Target, an FeS cluster biogenesis domain-containing protein from Bacillaceae: MKVTITDAAVEKFRSYEVPEGAVYRLSTIFSGGCSYVYNFDLAVDFPHEEDKAFEDNGLTIYLDPLTIKHINEDLKFDYVQGKGFRLIGPSEIYSFHLEVKQKAK

Starting nanobody, numbered sequentially along its chain: QLQLVESGGGLVQPGGSLRLSCEASGSTDDVDVMAWYRQAPGKQRELVAWIEDDGDADYADSVKGRFTISRDNAKNTVYLQMNSLRPEDTAIYYCAALTPTGNGSKKHWGKGTPVTVSS

Co-folded model of the target and the binder:
């Protein structure tokens, strides 16, 4: 898995407060019942022991093992003002309207 | 409820062209991304192209330069113009719409329209 982070996404990530020891973190949420629905949680949070760090464009994002397994391809983080963060791979649009949640306060 | 209806599939010779349509109806106000996927026999569904409400579009590498996605927001319809068709483009083509949910996006799928490229 190769992670790419666009200039727009980096700029938006850096607008959040990141307390000491906290990281940007992407994890998977199962929203029950629907086999074609993946929900992701994008947050400023403390890293978990089994998370893997990915660096691009001067920014590091942590992914939990379940997210890495379910995507299983290269992943681009992008941001569009007024619409939110986007997760796009070569074969799939994983999410188009993510917001960063502050969980490390 | 959001409903998607595809049309325009059929049988075409290699090198030919088809234009697919997908009309969205029902709760369409929240749809800001429309996409085409395809699934060939024995393969997983794959992304072909997508288009945002402002007209920004992107494509899978395998179809760049041959396929064009376009959108008519007044009709809630997305189109896929497929030119220079090849036998490997044979698949069921599915329309998808993305709507926001509280923590992300939900995909809504059409029933699919079959495309066969064969001599």
């Amino acid at each position: 898995m190769k992670v790419t982070i666009t200039d727009a996404a980096v700029e938006k990530f850096r607008s959040y407060e990141v307390p000491e020891g906290a990281v940007y973190r992407l994890s998977t949420i199962f929203s029950g019942g629907c086999s074609y629905v993946y929900n992701f949680d994008l947050a400023v949070d403390f890293p978990h022991e089994e998370d893997k760090a990915f660096e691009d464009n001067g920014l590091t994002i942590y992914l939990d093992p379940l997210t890495i397994k379910h995507i299983n391809e290269d992943l681009k983080f992008d941001y569009v003002q007024g619409k939110g963060f986007r997760l796009i791979g070569p074969s799939e649009i994983y999410s188009f309207h993510l917001e960063v949640k502050q969980k490390a306060k | 409820q959001l409903q998607l209806v595809e049309s325009g599939g059929g049988l075409v010779q290699p090198g030919g062209s088809l234009r697919l349509s997908c009309e969205a109806s029902g709760s369409t106000d929240d749809v800001d991304v429309m996409a085409w996927y395809r699934q060939a026999p024995g393969k997983q569904r794959e992304l072909v192209a997508w288009i945002e409400d402002d007209g920004d579009a992107d494509y899978a590498d395998s179809v760049k330069g041959r396929f064009t996605i376009s959108r008519d927001n007044a009709k809630n319809t997305v189109y896929l113009q497929m030119n220079s068709l090849r036998p490997e483009d044979t698949a069921i083509y599915y329309c998808a719409a993305l709507t926001p949910t509280g923590n992300g996006s939900k995909k809504h799928w059409g029933k699919g329209t079959p495309v066969t490229v064969s001599s």

All structures and effects on binding described here are computed predictions, not laboratory measurements.

## Round 1: positions 53 and 105

Binder Asp53 forms a salt bridge with target Lys83, and binder Ser105 hydrogen-bonds to the target's His97 and Phe96 backbone. What do Asp53→Thr and Ser105→Glu do?

Result: Predicted affinity rises, and both replacements enter the running best. Thr53 has no steady partner, while Glu105 rests against target Phe96. With polar contacts lost, the gain has no obvious explanation.

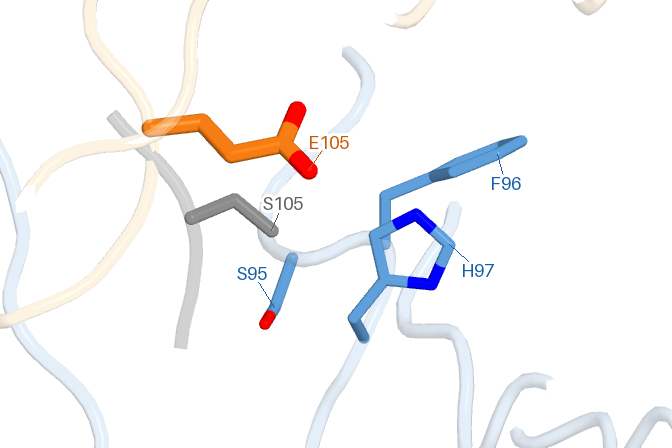
Ser105→Glu beside target Ser95, Phe96 and His97, with the old side chain gray, the new one orange and target residues blue. Throughout, dashed lines are the polar contacts of just the one model drawn; only those that persist from model to model count as bonds in the text.

## Round 2: positions 56 and 107

Binder Asp56 pairs with target Lys83; binder Lys107 pairs with target Glu92 and hydrogen-bonds to the target's Ile93 backbone. How do Asp56→Tyr and Lys107→Asn fare?

Result: The design ranks worse and is dropped. Tyr56 only grazes target Lys83 and Arg86, while Asn107 hydrogen-bonds to the lysine's former partners. Losing complementary charges is a plausible cost.

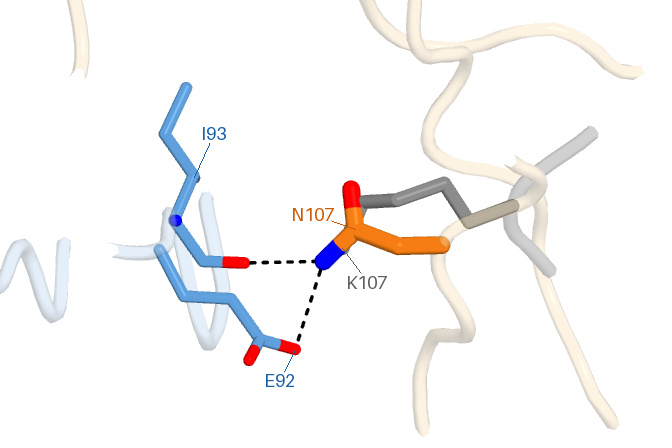
Lys107→Asn beside target Glu92 and Ile93.

## Round 3: positions 52 and 103

Binder Glu52 bridges target Lys83 and Arg86 and touches Phe96; binder Asn103 lies against target Asn39. What follows from Glu52→Asp and Asn103→Met?

Result: The calculation disfavors the pair. Asp52 keeps its salt bridges but leaves target Phe96, and Met103 scarcely reaches target Asn39. Looser packing may contribute, though neither replacement is isolated.

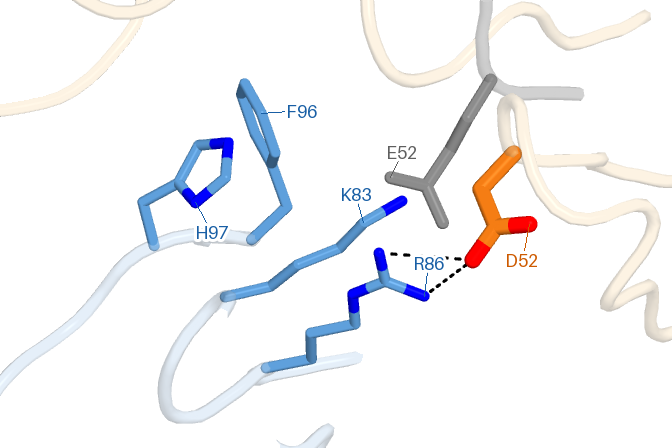
Glu52→Asp beside target Lys83, Arg86, Phe96 and His97.

## Round 4: positions 58 and 102

Binder Asp58 brushes target Lys76, and binder Gly102 has no steady contact. Do Asp58→Glu and Gly102→Pro matter?

Result: The design ranks about the same, so the running best stays. Glu58 sits near the like charge of target Asp78 without an evident net penalty, and Pro102 finds no partner.

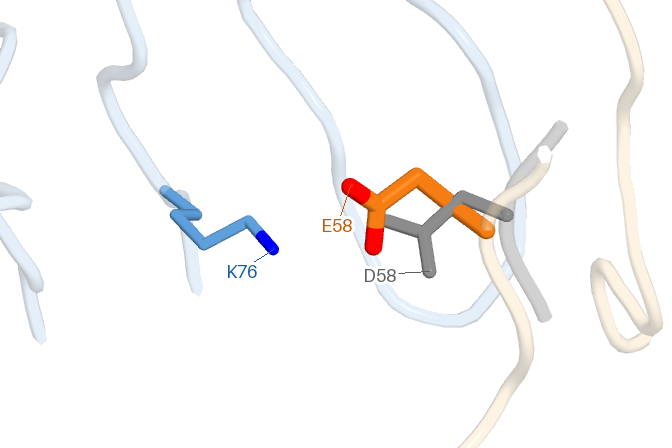
Asp58→Glu beside target Lys76.

## Round 5: positions 58 and 103

What if Asp58→Glu, near target Lys76, comes with Asn103→Pro, where the asparagine touches target Asn39?

Result: Predicted affinity is essentially unchanged, and neither is kept. Glu58 again approaches target Asp78, and Pro103 only skims target Asn39, suggesting that this packing contributes little.

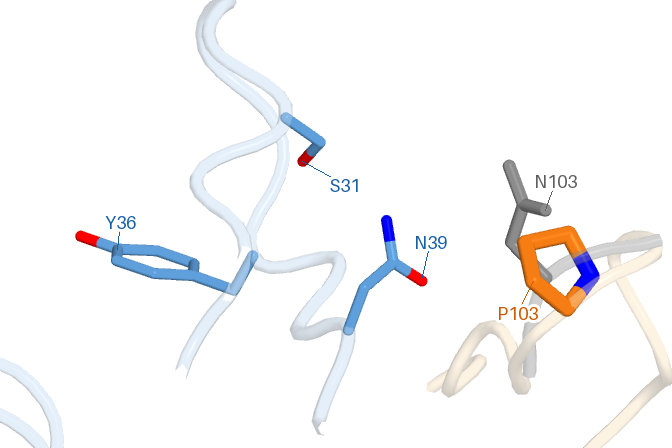
Asn103→Pro beside target Ser31, Tyr36 and Asn39.

## Round 6: positions 56 and 58

In the binder's CDR2 loop, Asp56 pairs with target Lys83 and Asp58 grazes target Lys76. What happens with Asp56→Asn and Asp58→Phe?

Result: This variant is predicted to bind more weakly. Neither new residue holds a target contact. Removing negative charge near the target's lysines is the likely drawback.

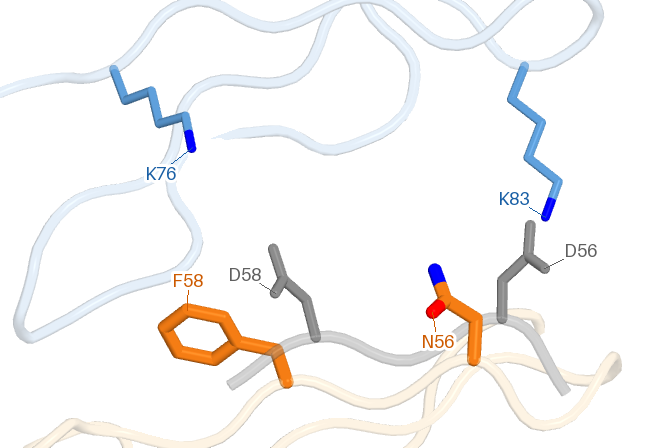
Asp56→Asn and Asp58→Phe beside target Lys76 and Lys83.

## Round 7: positions 105 and 107

Binder Glu105 rests on target Phe96, while binder Lys107 engages the target's Glu92 and Ile93 backbone. How do the charge-preserving Glu105→Asp and Lys107→Arg compare?

Result: Predicted affinity falls. Asp105 adds hydrogen bonds to the target's His97 and Phe96 backbone; Arg107 keeps the polar contacts but stops packing against target Glu92. Side-chain shape may matter alongside charge.

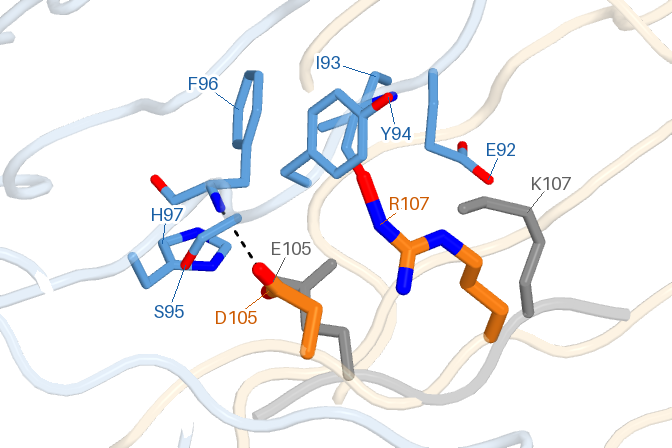
Glu105→Asp and Lys107→Arg beside target Glu92 through His97.

## Round 8: positions 52 and 98

Binder Glu52 bridges target Lys83 and Arg86, and Leu98 in the binder's CDR3 touches target Ile93. What do Glu52→Phe and Leu98→Trp bring?

Result: The design ranks far worse. Phe52 lies against target Arg86 and Phe96 without salt bridges, and Trp98 against target Ile93 and Phe96. Lost charge pairing and added bulk probably outweigh the new packing.

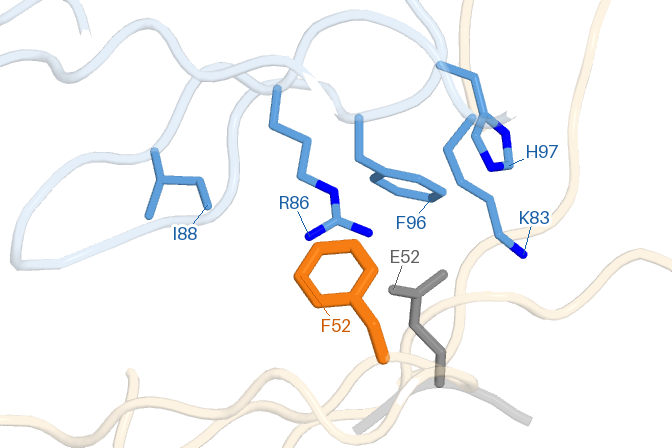
Glu52→Phe beside target Lys83, Arg86, Ile88, Phe96 and His97.

## Round 9: positions 32 and 56

Asp32 in the binder's CDR1 hydrogen-bonds to target His97, and binder Asp56 pairs with target Lys83. How do Asp32→Leu and Asp56→Glu fare?

Result: The pair is favored by the calculation and joins the running best. Leu32 packs against target His97, while Glu56 keeps the charge without a steady contact. Nonpolar packing may suit the histidine ring, though the two effects cannot be separated.

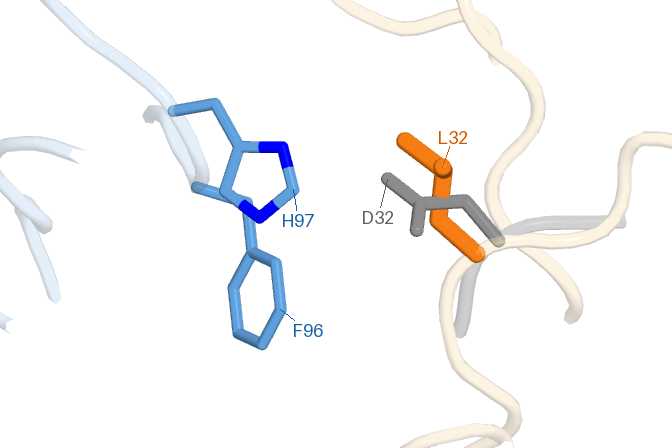
Asp32→Leu beside target Phe96 and His97.

## Round 10: positions 103 and 106

Binder Asn103 now only brushes target Ser31 and Asn39, and binder Lys106 has no steady partner. What comes of Asn103→Gly and Lys106→Tyr?

Result: The ranking hardly moves, and the running best stands. Gly103 grazes target Asn39 and Phe40, and Tyr106 remains unengaged, so both positions seem peripheral.

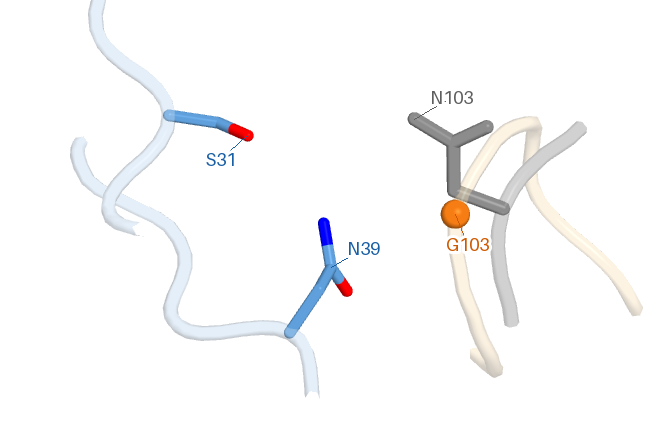
Asn103→Gly beside target Ser31 and Asn39.

## Round 11: positions 33 and 98

Binder Val33 touches target Phe96, and binder Leu98 touches target Ile93. What is the effect of enlarging both, with Val33→Ile and Leu98→Phe?

Result: Weaker binding is predicted. Both contacts persist and Phe98 also reaches target Phe96, but binder Lys107 loses its hydrogen bond to the target's Ile93 backbone. Crowding is a possible cause.

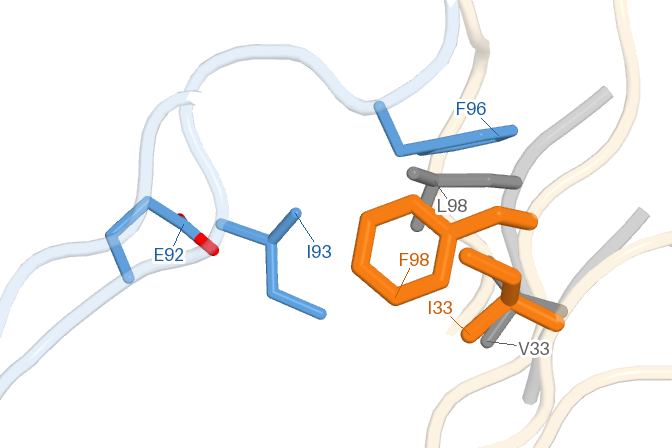
Leu98→Phe and Val33→Ile beside target Glu92, Ile93 and Phe96.

## Round 12: positions 54 and 98

Binder Asp54 forms a salt bridge with target Lys83, while binder Leu98 meets target Ile93. What about Asp54→Glu with Leu98→Phe?

Result: Predicted affinity falls sharply. Both positions keep their partners, but binder framework residues Gln44 and Arg45 lose contacts with target Ser91. Every design with an aromatic at 98 has ranked worse, suggesting that a ring disturbs the binder's seating.

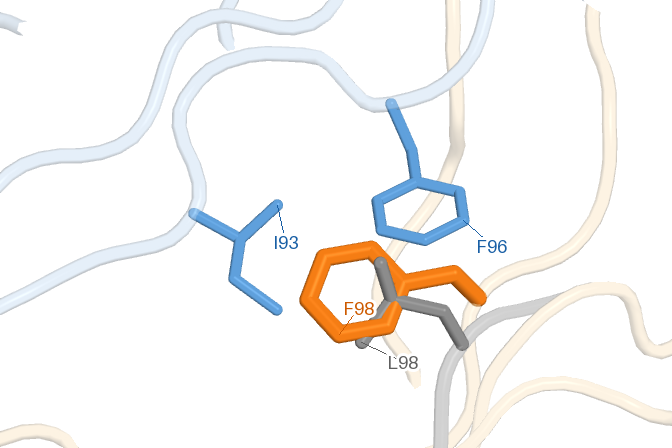
Leu98→Phe beside target Ile93 and Phe96.

## Round 13: positions 52 and 98

Binder Glu52 contacts target Lys83, Arg86 and Phe96; binder Leu98 contacts target Ile93. How do Glu52→Val and Leu98→Ile compare?

Result: The design ranks about level and is not adopted. Val52 still touches target Phe96, and Ile98 target Ile93. Binder Glu56 picks up target Arg86, perhaps offsetting the salt bridges lost at 52.

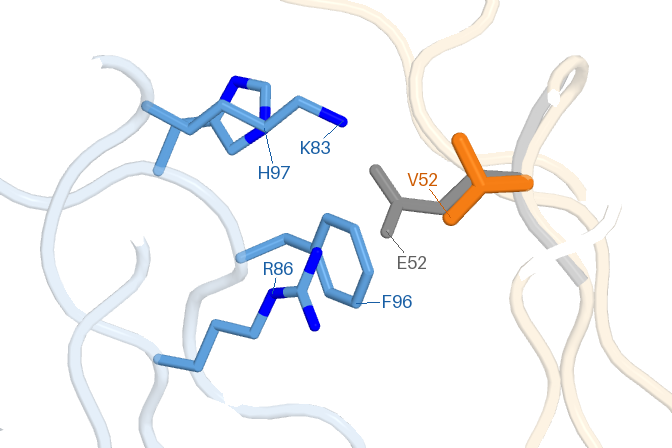
Glu52→Val beside target Lys83, Arg86, Phe96 and His97.

## Round 14: positions 98 and 105

Binder Leu98 meets target Ile93, and binder Glu105 now hydrogen-bonds to the backbone of target Phe96 and His97. What do Leu98→Ile and Glu105→Tyr do?

Result: They are disfavored by the calculation. Ile98 shifts to target Phe96; Tyr105 lies against target Ser95 and Phe96, keeping only the backbone bond to His97. Tyrosine may match this backbone less well than glutamate.

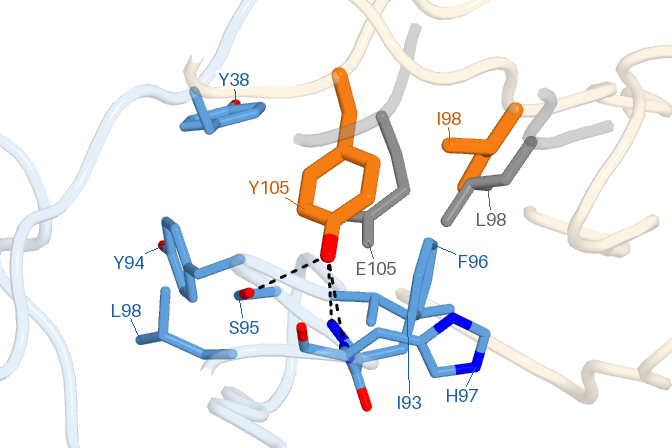
Glu105→Tyr and Leu98→Ile beside target Tyr38 and the target stretch from Ile93 to Leu98.

## Round 15: positions 54 and 98

Binder Asp54 pairs with target Lys83, and binder Leu98 rests on target Ile93. What follows from Asp54→Asn and Leu98→Lys?

Result: Predicted affinity holds roughly steady, leaving the running best in place. Asn54 only grazes target Lys83, while Lys98 hydrogen-bonds to the backbone of target Ile93 and Tyr94. Gains and losses may cancel.

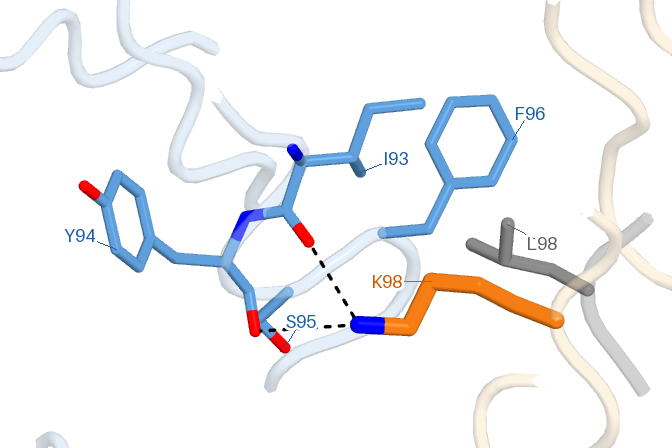
Leu98→Lys beside target Ile93, Tyr94, Ser95 and Phe96.

## Round 16: positions 52 and 98

Binder Glu52 engages target Lys83, Arg86 and Phe96, and binder Leu98 lies against target Ile93. What happens with Glu52→Asp and Leu98→Asn?

Result: The design is predicted to bind more tightly and becomes the running best. Asp52 keeps the same partners, while Asn98 and binder Tyr37 gain hydrogen bonds to the target's Ile93 backbone. Since Asp52 was in a losing pair in round 3, Asn98 seems the likelier contributor, although the backgrounds differ.

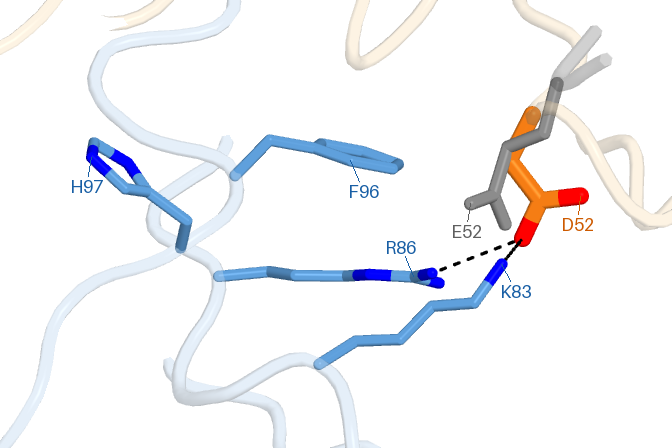
Glu52→Asp beside target Lys83, Arg86, Phe96 and His97.

## Round 17: positions 32 and 105

Binder Leu32 touches target Phe96 and His97; binder Glu105 hydrogen-bonds to target Ser95 and the target backbone at Tyr38, Phe96 and His97. How do Leu32→Tyr and Glu105→Met fare?

Result: The pair ranks worse and is dropped. Tyr32 preserves the packing, but Met105 settles against target Ile93 and Tyr94 without hydrogen bonds. Losing that network is the likely cost.

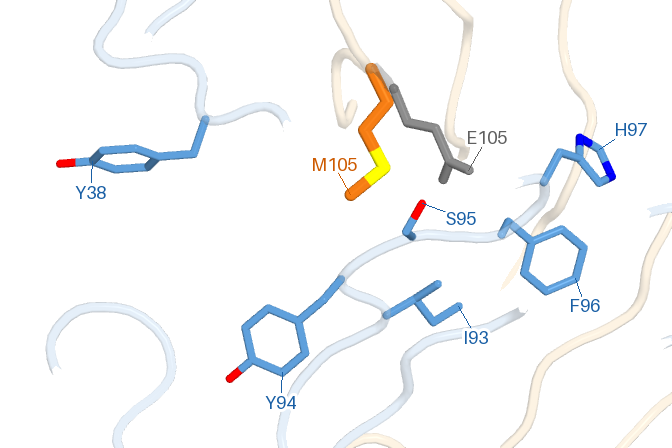
Glu105→Met beside target Tyr38 and Ile93 through His97.

## What the predictions favor

The overall best design comes from round 16 and ranks far better than the start, with a confidently predicted interface. It carries Asp32→Leu, Glu52→Asp, Asp53→Thr, Asp56→Glu, Leu98→Asn and Ser105→Glu.

Final sequence: QLQLVESGGGLVQPGGSLRLSCEASGSTDDVLVMAWYRQAPGKQRELVAWIDTDGEADYADSVKGRFTISRDNAKNTVYLQMNSLRPEDTAIYYCAANTPTGNGEKKHWGKGTPVTVSS

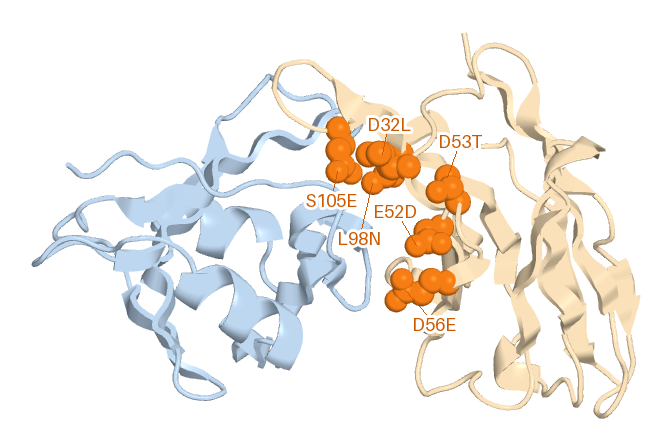
The final complex, with the target pale blue, the binder pale orange and side chains that differ from the start as orange spheres.

The predictions favor acidic side chains at binder positions 52, 54 and 56, facing target Lys83 and Arg86. Nonpolar binder residues Leu32, Val33, Leu47 and Trp50 cover the target patch formed by Ile88, Ile93, Phe96 and His97.

Along the target backbone from Ile93 to His97, hydrogen-bonding partners are favored: a compact asparagine at binder position 98 and glutamate at 105. Binder Tyr37, Arg45 and Lys107 supply hydrogen bonding and positive charge for target Glu92. Binder positions 102, 103 and 106 appear more tolerant.

Designs are disfavored when they put an aromatic at binder position 98, remove the charge at 56, or replace Glu105 or Lys107. Because all replacements come in pairs, these preferences for single positions remain inferences.